The target was an AlpA family phage regulatory protein from Enterobacterales, or possibly one domain of it: MNTTDTTDTTNAPSPLDEPLVDMKFITQFTGSTDKWFYKQIQEGKFPKPIKLGRSSRWQKSQVEAWLQARIDESCE

The starting antibody Fv, with VH and VL each numbered sequentially from its first residue, was: VH: QVQLQQSGGGSVKPGGSLKLSCSASGFTYDIGWMSWVRQTPEKRLEWVASMRNDGSALYPDTVKGRFTISRDTVKNIVYLQMSSLRSEDTAMYYCVRMNGLSSYWGQGTTVTVSS VL: DVLLTQTPLSLPVSLGEQASISCRSSQSLLDSYGYNYLEWYLQKPGQSPKLLIYKASSRYSGVPDRFSGSGSGTDFTLKISRVEAEDLGIYYCFQNLYNTKTFGGGTKLEIK

Computed backbone of the complex, before any changes:
């Protein structure tokens, strides 16, 4: 029985190099509201935030990719 | 296939009212601004209304109090109710769905306000 | 309100020439996260406006690579490296950073 556990990701600090954004950016970028996004998070349809003390943050690229995926679902 | 199909419009005397409709189909998400943008006879583009998916709306001062954007979420129709129309409201009116990565425009509907 | 000033208002060109259109904003369109909320549209005769460029420099899907956008903050440029007949029409810049949304006055690209 082979159970590989090579999931250690000591990868370079690429996530640390990524800009973090807050809900203000997300609502400005997408044209939707904070209440709507918090509902999406609650329903598992939008990524949970990274918590930095009392602040919630997301990776900018994660938000961009999420929106692009929603657009791609609608395109022919 | 994403499509914004517009209807309504026409001619009306100053002081009159019209209601424009924009039927949205093919969208699998409810994100972004639904907006109305008009093009004057001089070919200038002017934003006149936007609505977010929670129903909140924004208007420029030029139409605030006279125009109302609204939506029917069951039918996926966005409306522009125009009241107290003036000759300067004469334009081609476009329904537009916009966000940070895309925009989709309807075919346009002509509104003429003249005596 | 944010004023977008396009120059020139009319741009006659010969086919195959380069065209350059300027858009200047009265306020910065660069947000604190590095986004320029400036878009370019082309309206061909008899059609609705079509998105060409978003985020000042990103080509929208299906837009030929002869179109390029540049600039940041308040000064932006659209270039067409080799104008084709299908490129003729009216070009608009558009800002969507502030609550009030604003278009430039337009630039008509036409055959010399």
């Amino acid at each position: 029985m082979n159970t590989t556990d090579t999931t250690d990701t000591t990868n370079a600090p690429s996530p640390l190099d990524e800009p973090l954004v807050d809900m203000k950016f997300i609502t400005q970028f997408t044209g939707s509201t904070d209440k709507w996004f918090y509902k999406q998070i609650q329903e598992g349809k939008f990524p949970k935030p990274i918590k930095l003390g009392r602040s919630s943050r997301w990776q900018k690229s994660q938000v961009e990719a999420w929106l692009q995926a929603r657009i791609d679902e609608s395109c022919e | 296939q994403v499509q914004l199909q517009q209807s309504g419009g026409g001619s009306v005397k100053p002081g009159g009212s019209l209601k424009l409709s924009c039927s949205a189909s093919g969208f699998t998400y409810d994100i972004g601004w639904m907006s109305w943008v008009r093009q004057t006879p001089e070919k200038r583009l002017e934003w006149v209304a936007s609505m977010r998916n929670d129903g909140s709306a924004l208007y420029p001062d030029t139409v605030k109090g006279r125009f109302t954007i609204s939506r029917d979420t069951v039918k996926n129709i966005v409306y522009l109710q125009m009241s107290s129309l003036r000759s300067e409201d004469t334009a081609m009116y476009y329904c537009v769905r916009m966000n940070g990565l895309s925009s989709y425009w309807g075919q346009g509907t002509t509104v003429t306000v003249s005596s | 309100d944010v004023l977008l000033t396009q120059t020139p208002l009319s741009l006659p060109v010969s086919l195959g020439e380069q065209a350059s259109i300027s858009c200047r904003s009265s306020q910065s369109l660069l947000d604190s996260y590095g986004y320029n909320y400036l878009e370019w549209y082309l309206q061909k005769p008899g059609q609705s406006p079509k998105l060409l460029i978003y985020k000042a420099s990103s080509r929208y899907s299906g837009v030929p690579d002869r179109f390029s956008g540049s600039g940041s903050g308040t000064d932006f440029t659209l270039k067409i490296s080799r104008v084709e007949a299908e490129d003729l029409g009216i070009y608009y810049c558009f800002q969507n950073l502030y609550n009030t949304k604003t278009f430039g006055g337009g630039t008509k690209l036409e055959i010399k």

All structures and outcomes here were computed, and none was tested experimentally.

The first mutant, VH D30→Q + G100→K + L101→M, was predicted to bind better than the starting design. In CDR-H1, VH D30 had only grazed target S32 and W36, whereas glutamine lay against W36 and hydrogen-bonded to S32 through its backbone. In CDR-H3, VH K100 kept glycine's backbone bond to target F29 and added nonpolar contact with that residue. VH M101 retained leucine's contacts with target F29, L67 and Q68, exchanging I71 for E64. Nearby, VH S102 picked up target I71, while VH T28 lost its hydrogen bonds to target S74. Long, flexible side chains may have fitted better around the target's aromatic rings, though the credit could not be divided. This mutant became the incumbent.

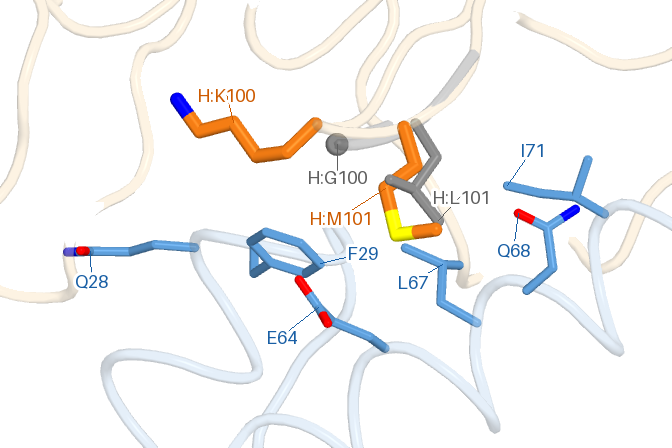
VH L101→M + G100→K near target F29, E64, L67, Q68 and I71, with old side chains gray, new ones orange and target residues blue. These views use one predicted model apiece and draw its polar contacts as dashes; only those that persist from model to model count as bonds in the text.

VH T28→V + M101→L + S102→M produced a large predicted loss. VH T28 had no stable contact to give up, but M101 and S102 together had covered the target helix from E64 to I71. The mutant could not be placed reliably on the target, so there were no new contacts to compare. A branched residue beside a longer one may have crowded CDR-H3.

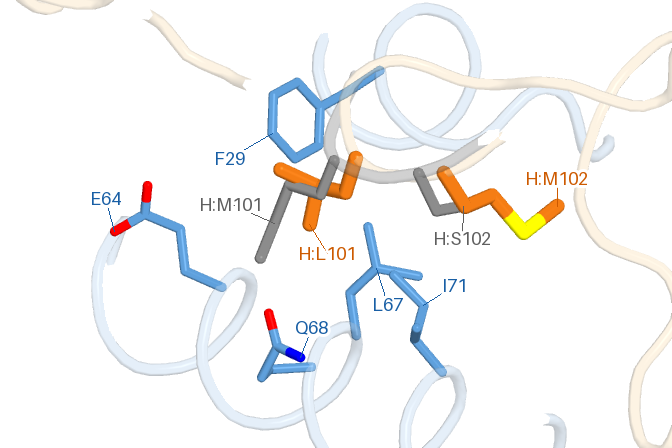
VH M101→L + S102→M beside target F29, E64, L67, Q68 and I71.

VH G32→L + VL Y35→K was computed to be strongly unfavorable. VH G32 had made a backbone-to-backbone hydrogen bond with target T30, a close approach that may leave little room for a side chain. VL Y35, in CDR-L1, had rested against target F25, F29, K60 and E64 and hydrogen-bonded to E64. Lysine could in principle pair with that glutamate, but it lacks a ring to cover the phenylalanines. No dependable binding mode emerged, and either substitution could have been responsible.

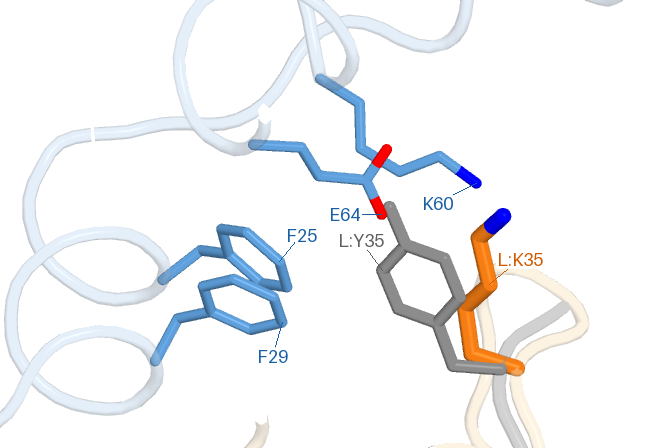
VL Y35→K, laid onto the earlier design's pose, with target F25, F29, K60 and E64.

With VH S102→R + VL Y37→N, the modelled interaction got much weaker. The original residues had touched target I71 and F29, respectively. The mutant's position was uncertain, but putting a large charged residue near isoleucine and removing a ring from beside phenylalanine would both be expected to suit these nonpolar surfaces poorly.

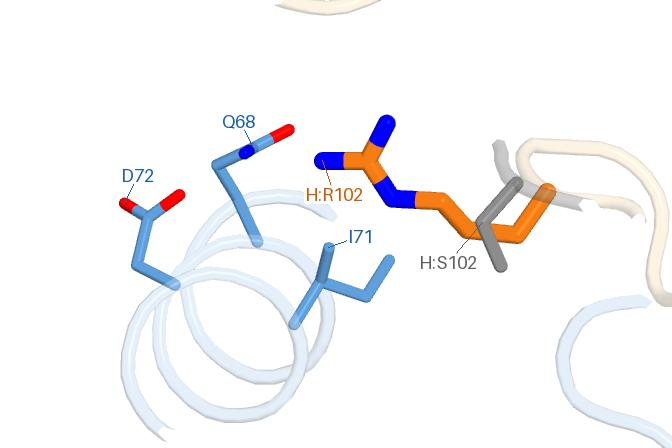
VH S102→R near target Q68, I71 and D72.

VH Y104→F was predicted to be beneficial. This CDR-H3 tyrosine had only brushed target I71, S74 and C75, while phenylalanine settled against C75. Dropping the hydroxyl probably let the ring approach the cysteine without the cost of burying a polar group. The substitution was carried into the incumbent.

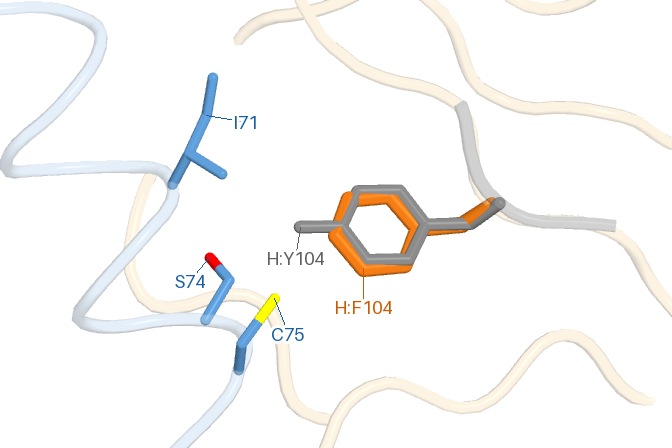
VH Y104→F with target I71, S74 and C75.

The VL mutant Y33→S + Y35→R was predicted to bind far worse. VL Y33 had covered target V21 and F25, with its backbone hydrogen-bonded to target K60, and VL Y35 had continued that cover across target F29. With both rings gone, the model found no convincing arrangement. Serine was probably too small for this hydrophobic patch, and arginine would have brought positive charge near target K60 as well as E64.

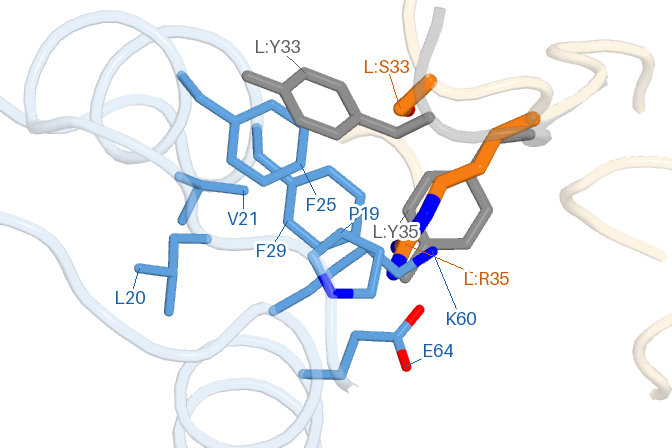
VL Y33→S + Y35→R, laid onto the earlier design's pose, with target V21, F25, F29, K60 and E64.

VH S102→Y gave a predicted loss. Tyrosine touched target I71, as serine had, so the extra bulk found no new partner. Nearby, VH N99 gained a hydrogen bond to the backbone of target T30 but lost contact with target L67. The ring may have nudged CDR-H3 away from a better fit.

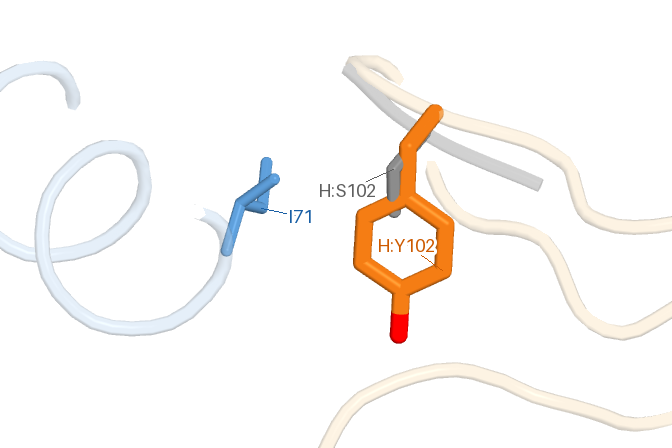
VH S102→Y next to target I71.

Restoring the starting residues with VH M101→L + F104→Y was predicted to be highly deleterious. VH M101 had bridged target F29 and the helix bearing L67, and VH F104 had met target C75; the mutant had no well-defined pose. It differed from the first mutant only at VH 101, and that design had been placed successfully despite carrying VH Y104. This pointed to methionine as important, perhaps because an unbranched chain adapts more easily. The preference seemed to depend on context, since leucine had made contacts here in the starting design.

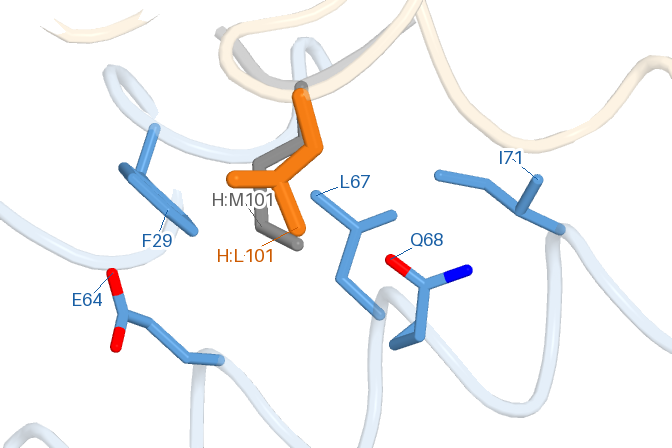
VH M101→L among target F29, E64, L67, Q68 and I71.

The modelled interaction got weaker with VL Y60→E. The CDR-L2 tyrosine had leaned on target I71, whereas glutamate held no lasting contact. Elsewhere, VH V2 gained a backbone bond to target S74, and a hydrogen bond to the backbone of target G31 passed from VH G32 to VH N53. The likeliest cause of the loss was that a carboxylate could not replace an aromatic face against isoleucine.

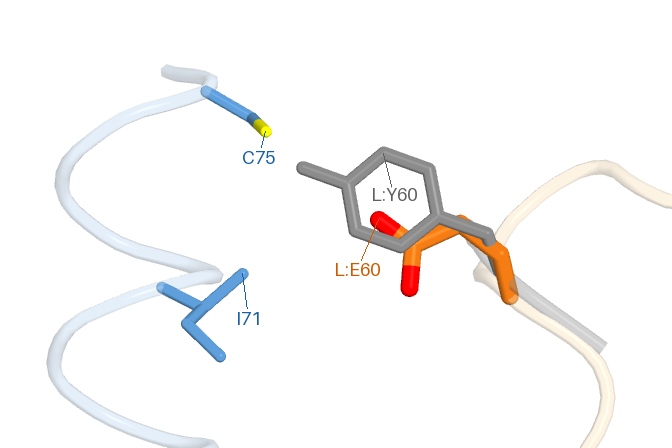
VL Y60→E with target I71 and C75.

VH Y29→L + VL D31→N + VL Y35→G led to a large predicted loss. VH Y29 had lain against target R70, and VL D31 had been only marginally in touch with target F25. Glycine at VL 35 removed both the ring and its hydrogen bond to target E64. That was a plausible cause, but with three substitutions and no trustworthy model of the complex, it could not be singled out.

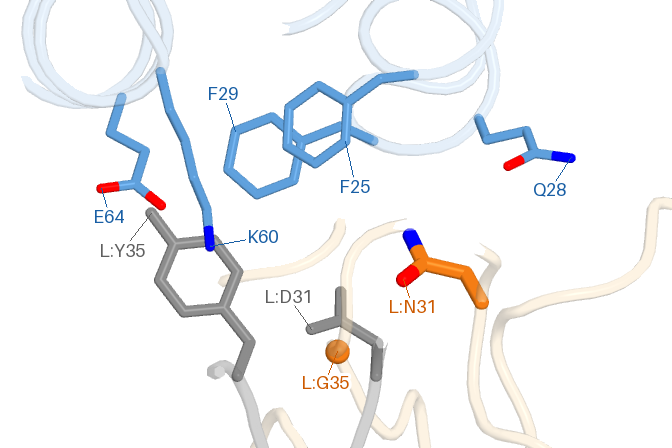
VL Y35→G + D31→N near target F25, Q28, F29, K60 and E64.

VH G32→N + N53→V was computed to be very unfavorable. In the incumbent, VH G32 bonded backbone to backbone with target T30 and G31, while VH N53, in CDR-H2, hydrogen-bonded to the backbone of target T27 and S32. Valine has no side-chain donor or acceptor, and asparagine added bulk where the main chains met. The mutant could not be docked with any certainty, consistent with this turn of the target needing a close, polar partner.

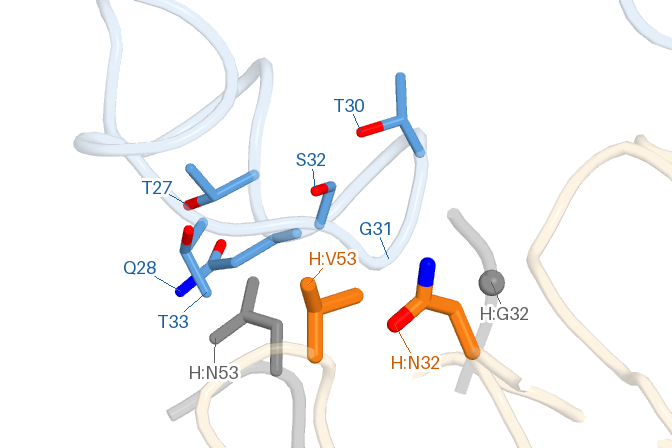
VH N53→V + G32→N, laid onto the earlier design's pose, with target T27, Q28, T30, G31, S32 and T33.

VH I31→L + K100→L was also predicted to bind much worse. VH L31 kept isoleucine's contacts with target W36 and W66 and added R70. VH L100 still touched target F29 but lacked the backbone bond to it. The bonds from VH G32 to target G31 and from VH N53 to target T27 also disappeared, although VH V2 gained one to target S74 and VH D54 reached target T33. Nonpolar contact apparently could not make up for the disturbed backbone bonding, whichever leucine caused it.

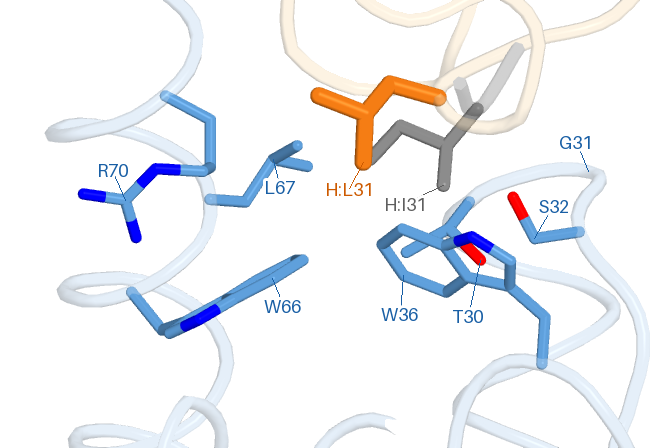
VH I31→L beside target T30, W36, W66, L67 and R70.

VH S102→E was predicted to be deleterious. Glutamate maintained the contact with target I71, but VH F104 came away from target C75. As with tyrosine at this position, a larger side chain gained no partner and cost a neighbor its contact, suggesting that size mattered here whatever the charge.

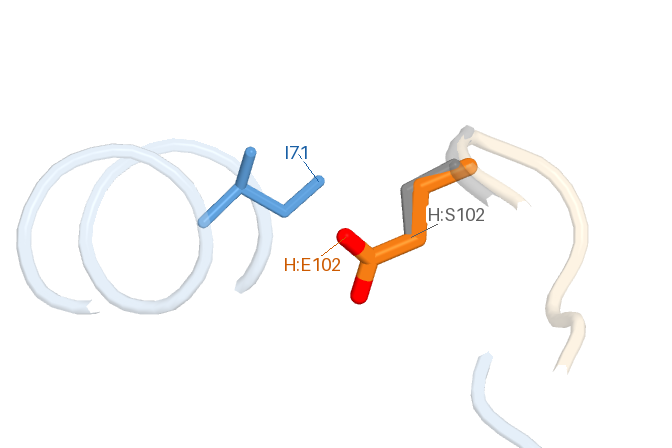
VH S102→E next to target I71.

For VH I31→L + VH K100→M + VL Y60→A, the modelled interaction got far weaker. The substitutions altered the residues facing the target's W36 and W66, its F29 and its I71, respectively, and left the binding mode unresolved. Alanine was probably too short to reach I71. VH L31 had now appeared in two large predicted losses, but each time alongside a replacement of VH K100, so their effects remained entangled.

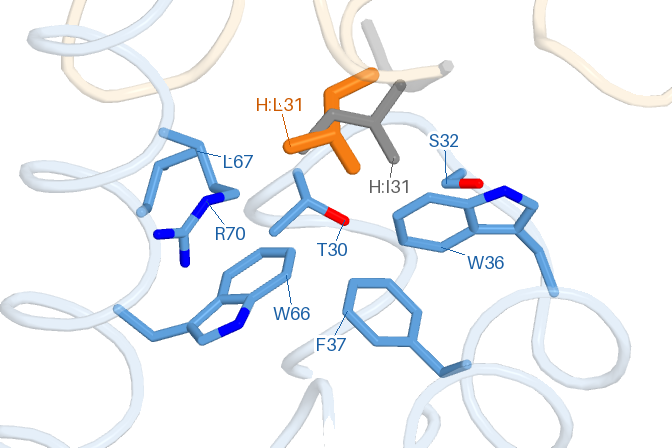
VH I31→L with target T30, W36, W66, L67 and R70.

VL Y35→H was predicted to be roughly neutral. Histidine kept the contacts with target F29 and K60 and the hydrogen bond to E64, lost F25, and formed a hydrogen bond to K60. Meanwhile, VL Y33 lost its backbone bond to target K60, and VH N53 its contact with target G31. A smaller polar ring thus seemed able to do much of tyrosine's work at this boundary between aromatic and charged residues. The incumbent kept tyrosine.

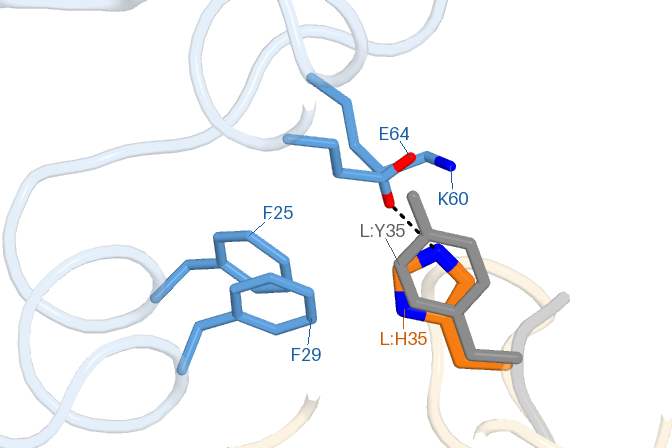
VL Y35→H with target F25, F29, K60 and E64.

A large predicted loss followed VH Q30→H + VH S102→V + VL Y35→V. VH Q30 only skimmed target S32 and W36 in the incumbent, and VH S102 touched target I71. Valine at VL 35 offered neither a ring nor a hydrogen-bonding group for target E64. No credible pose was obtained, as with every mutant lacking a ring at that position, though all of those carried other substitutions too.

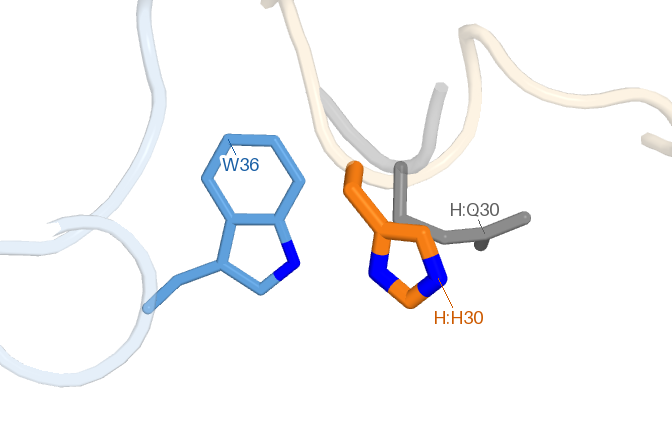
VH Q30→H near target W36.

With VH N99→T + VL Y60→F, the modelled interaction got stronger. VH T99 touched target T30 and L67, as asparagine had, and VL F60 preserved the contact with target I71. VH W33 gained contact with target T30 and VH V2 a backbone bond to target S74, while VH G32 lost its bond to target G31. Both substitutions reduced polarity beside nonpolar surface, which may explain the gain, although neither was tested alone. Both entered the incumbent.

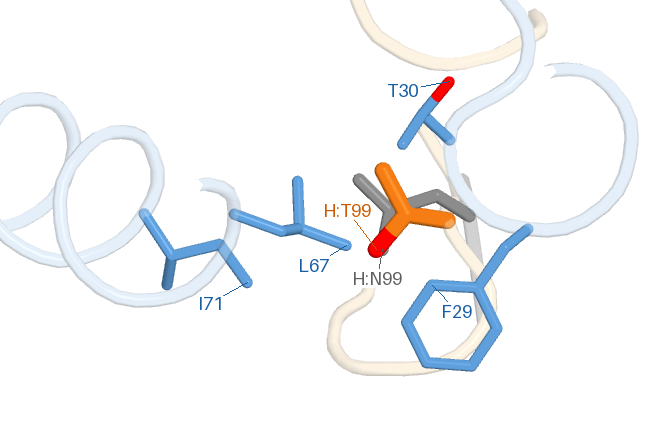
VH N99→T with target F29, T30, L67 and I71.

VH D54→R was predicted to bind far worse. The CDR-H2 aspartate had touched target T33, whereas arginine found no stable partner, and VH R52 gained contact with target G31. Placing a second positive charge near VH R52 may have unsettled the loop, but the contacts alone did not explain so large a loss.

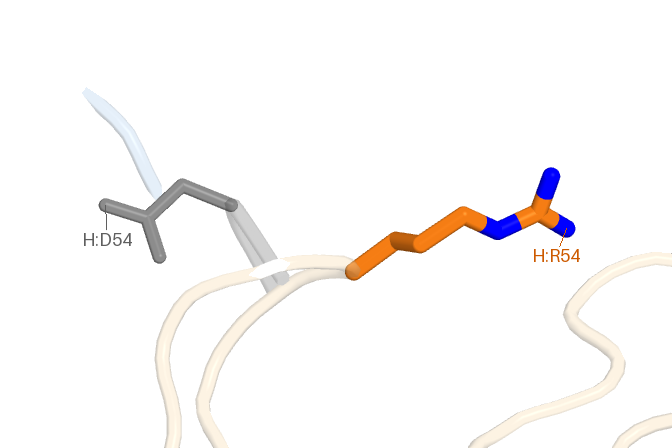
VH D54→R, with the old binder laid onto the new pose and no target residue close enough to be drawn.

The best design overall carried VH D30→Q + N99→T + G100→K + L101→M + Y104→F together with VL Y60→F. It was predicted to bind far better than the starting design, with a confidently modelled interface.

Its sequence was: VH: QVQLQQSGGGSVKPGGSLKLSCSASGFTYQIGWMSWVRQTPEKRLEWVASMRNDGSALYPDTVKGRFTISRDTVKNIVYLQMSSLRSEDTAMYYCVRMTKMSSFWGQGTTVTVSS VL: DVLLTQTPLSLPVSLGEQASISCRSSQSLLDSYGYNYLEWYLQKPGQSPKLLIYKASSRFSGVPDRFSGSGSGTDFTLKISRVEAEDLGIYYCFQNLYNTKTFGGGTKLEIK

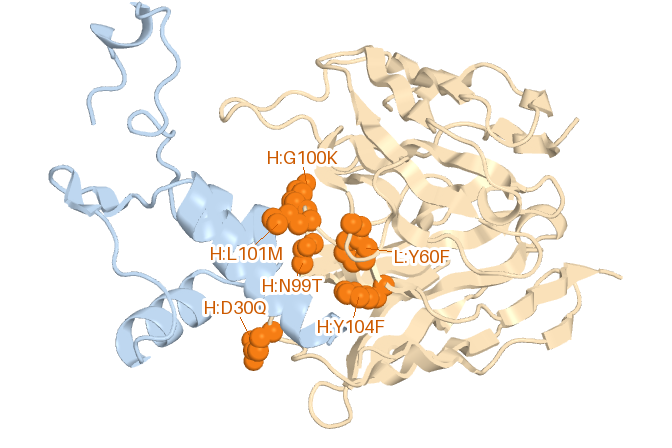
The whole final complex, with the target pale blue, the binder pale orange and side chains that differ from the start as orange spheres.

The predictions favored a binder that surrounded target F29, using VH K100, VH M101, VL Y35 and VL Y37. VH 101 did best with flexible methionine, and VL 35 with a ring able to hydrogen-bond to target E64, either tyrosine or histidine. VL K55 added a salt bridge to that glutamate. Around this core, hydrophobic side chains met the remaining nonpolar surface: VL Y33 on target V21 and F25, VH I31 on target W36 and W66, VL F60 on target I71, and VH F104 on target C75, with VH T99 against target T30 and L67.

Along target F29 to T33, the predictions favored close backbone hydrogen bonding, with glycine at VH 32, asparagine at VH 53 and lysine at VH 100, although the evidence for each came from combined substitutions. They disfavored enlarging VH S102, putting charge against target I71, replacing VH D54 with arginine, and combinations that stripped the CDR-L1 rings.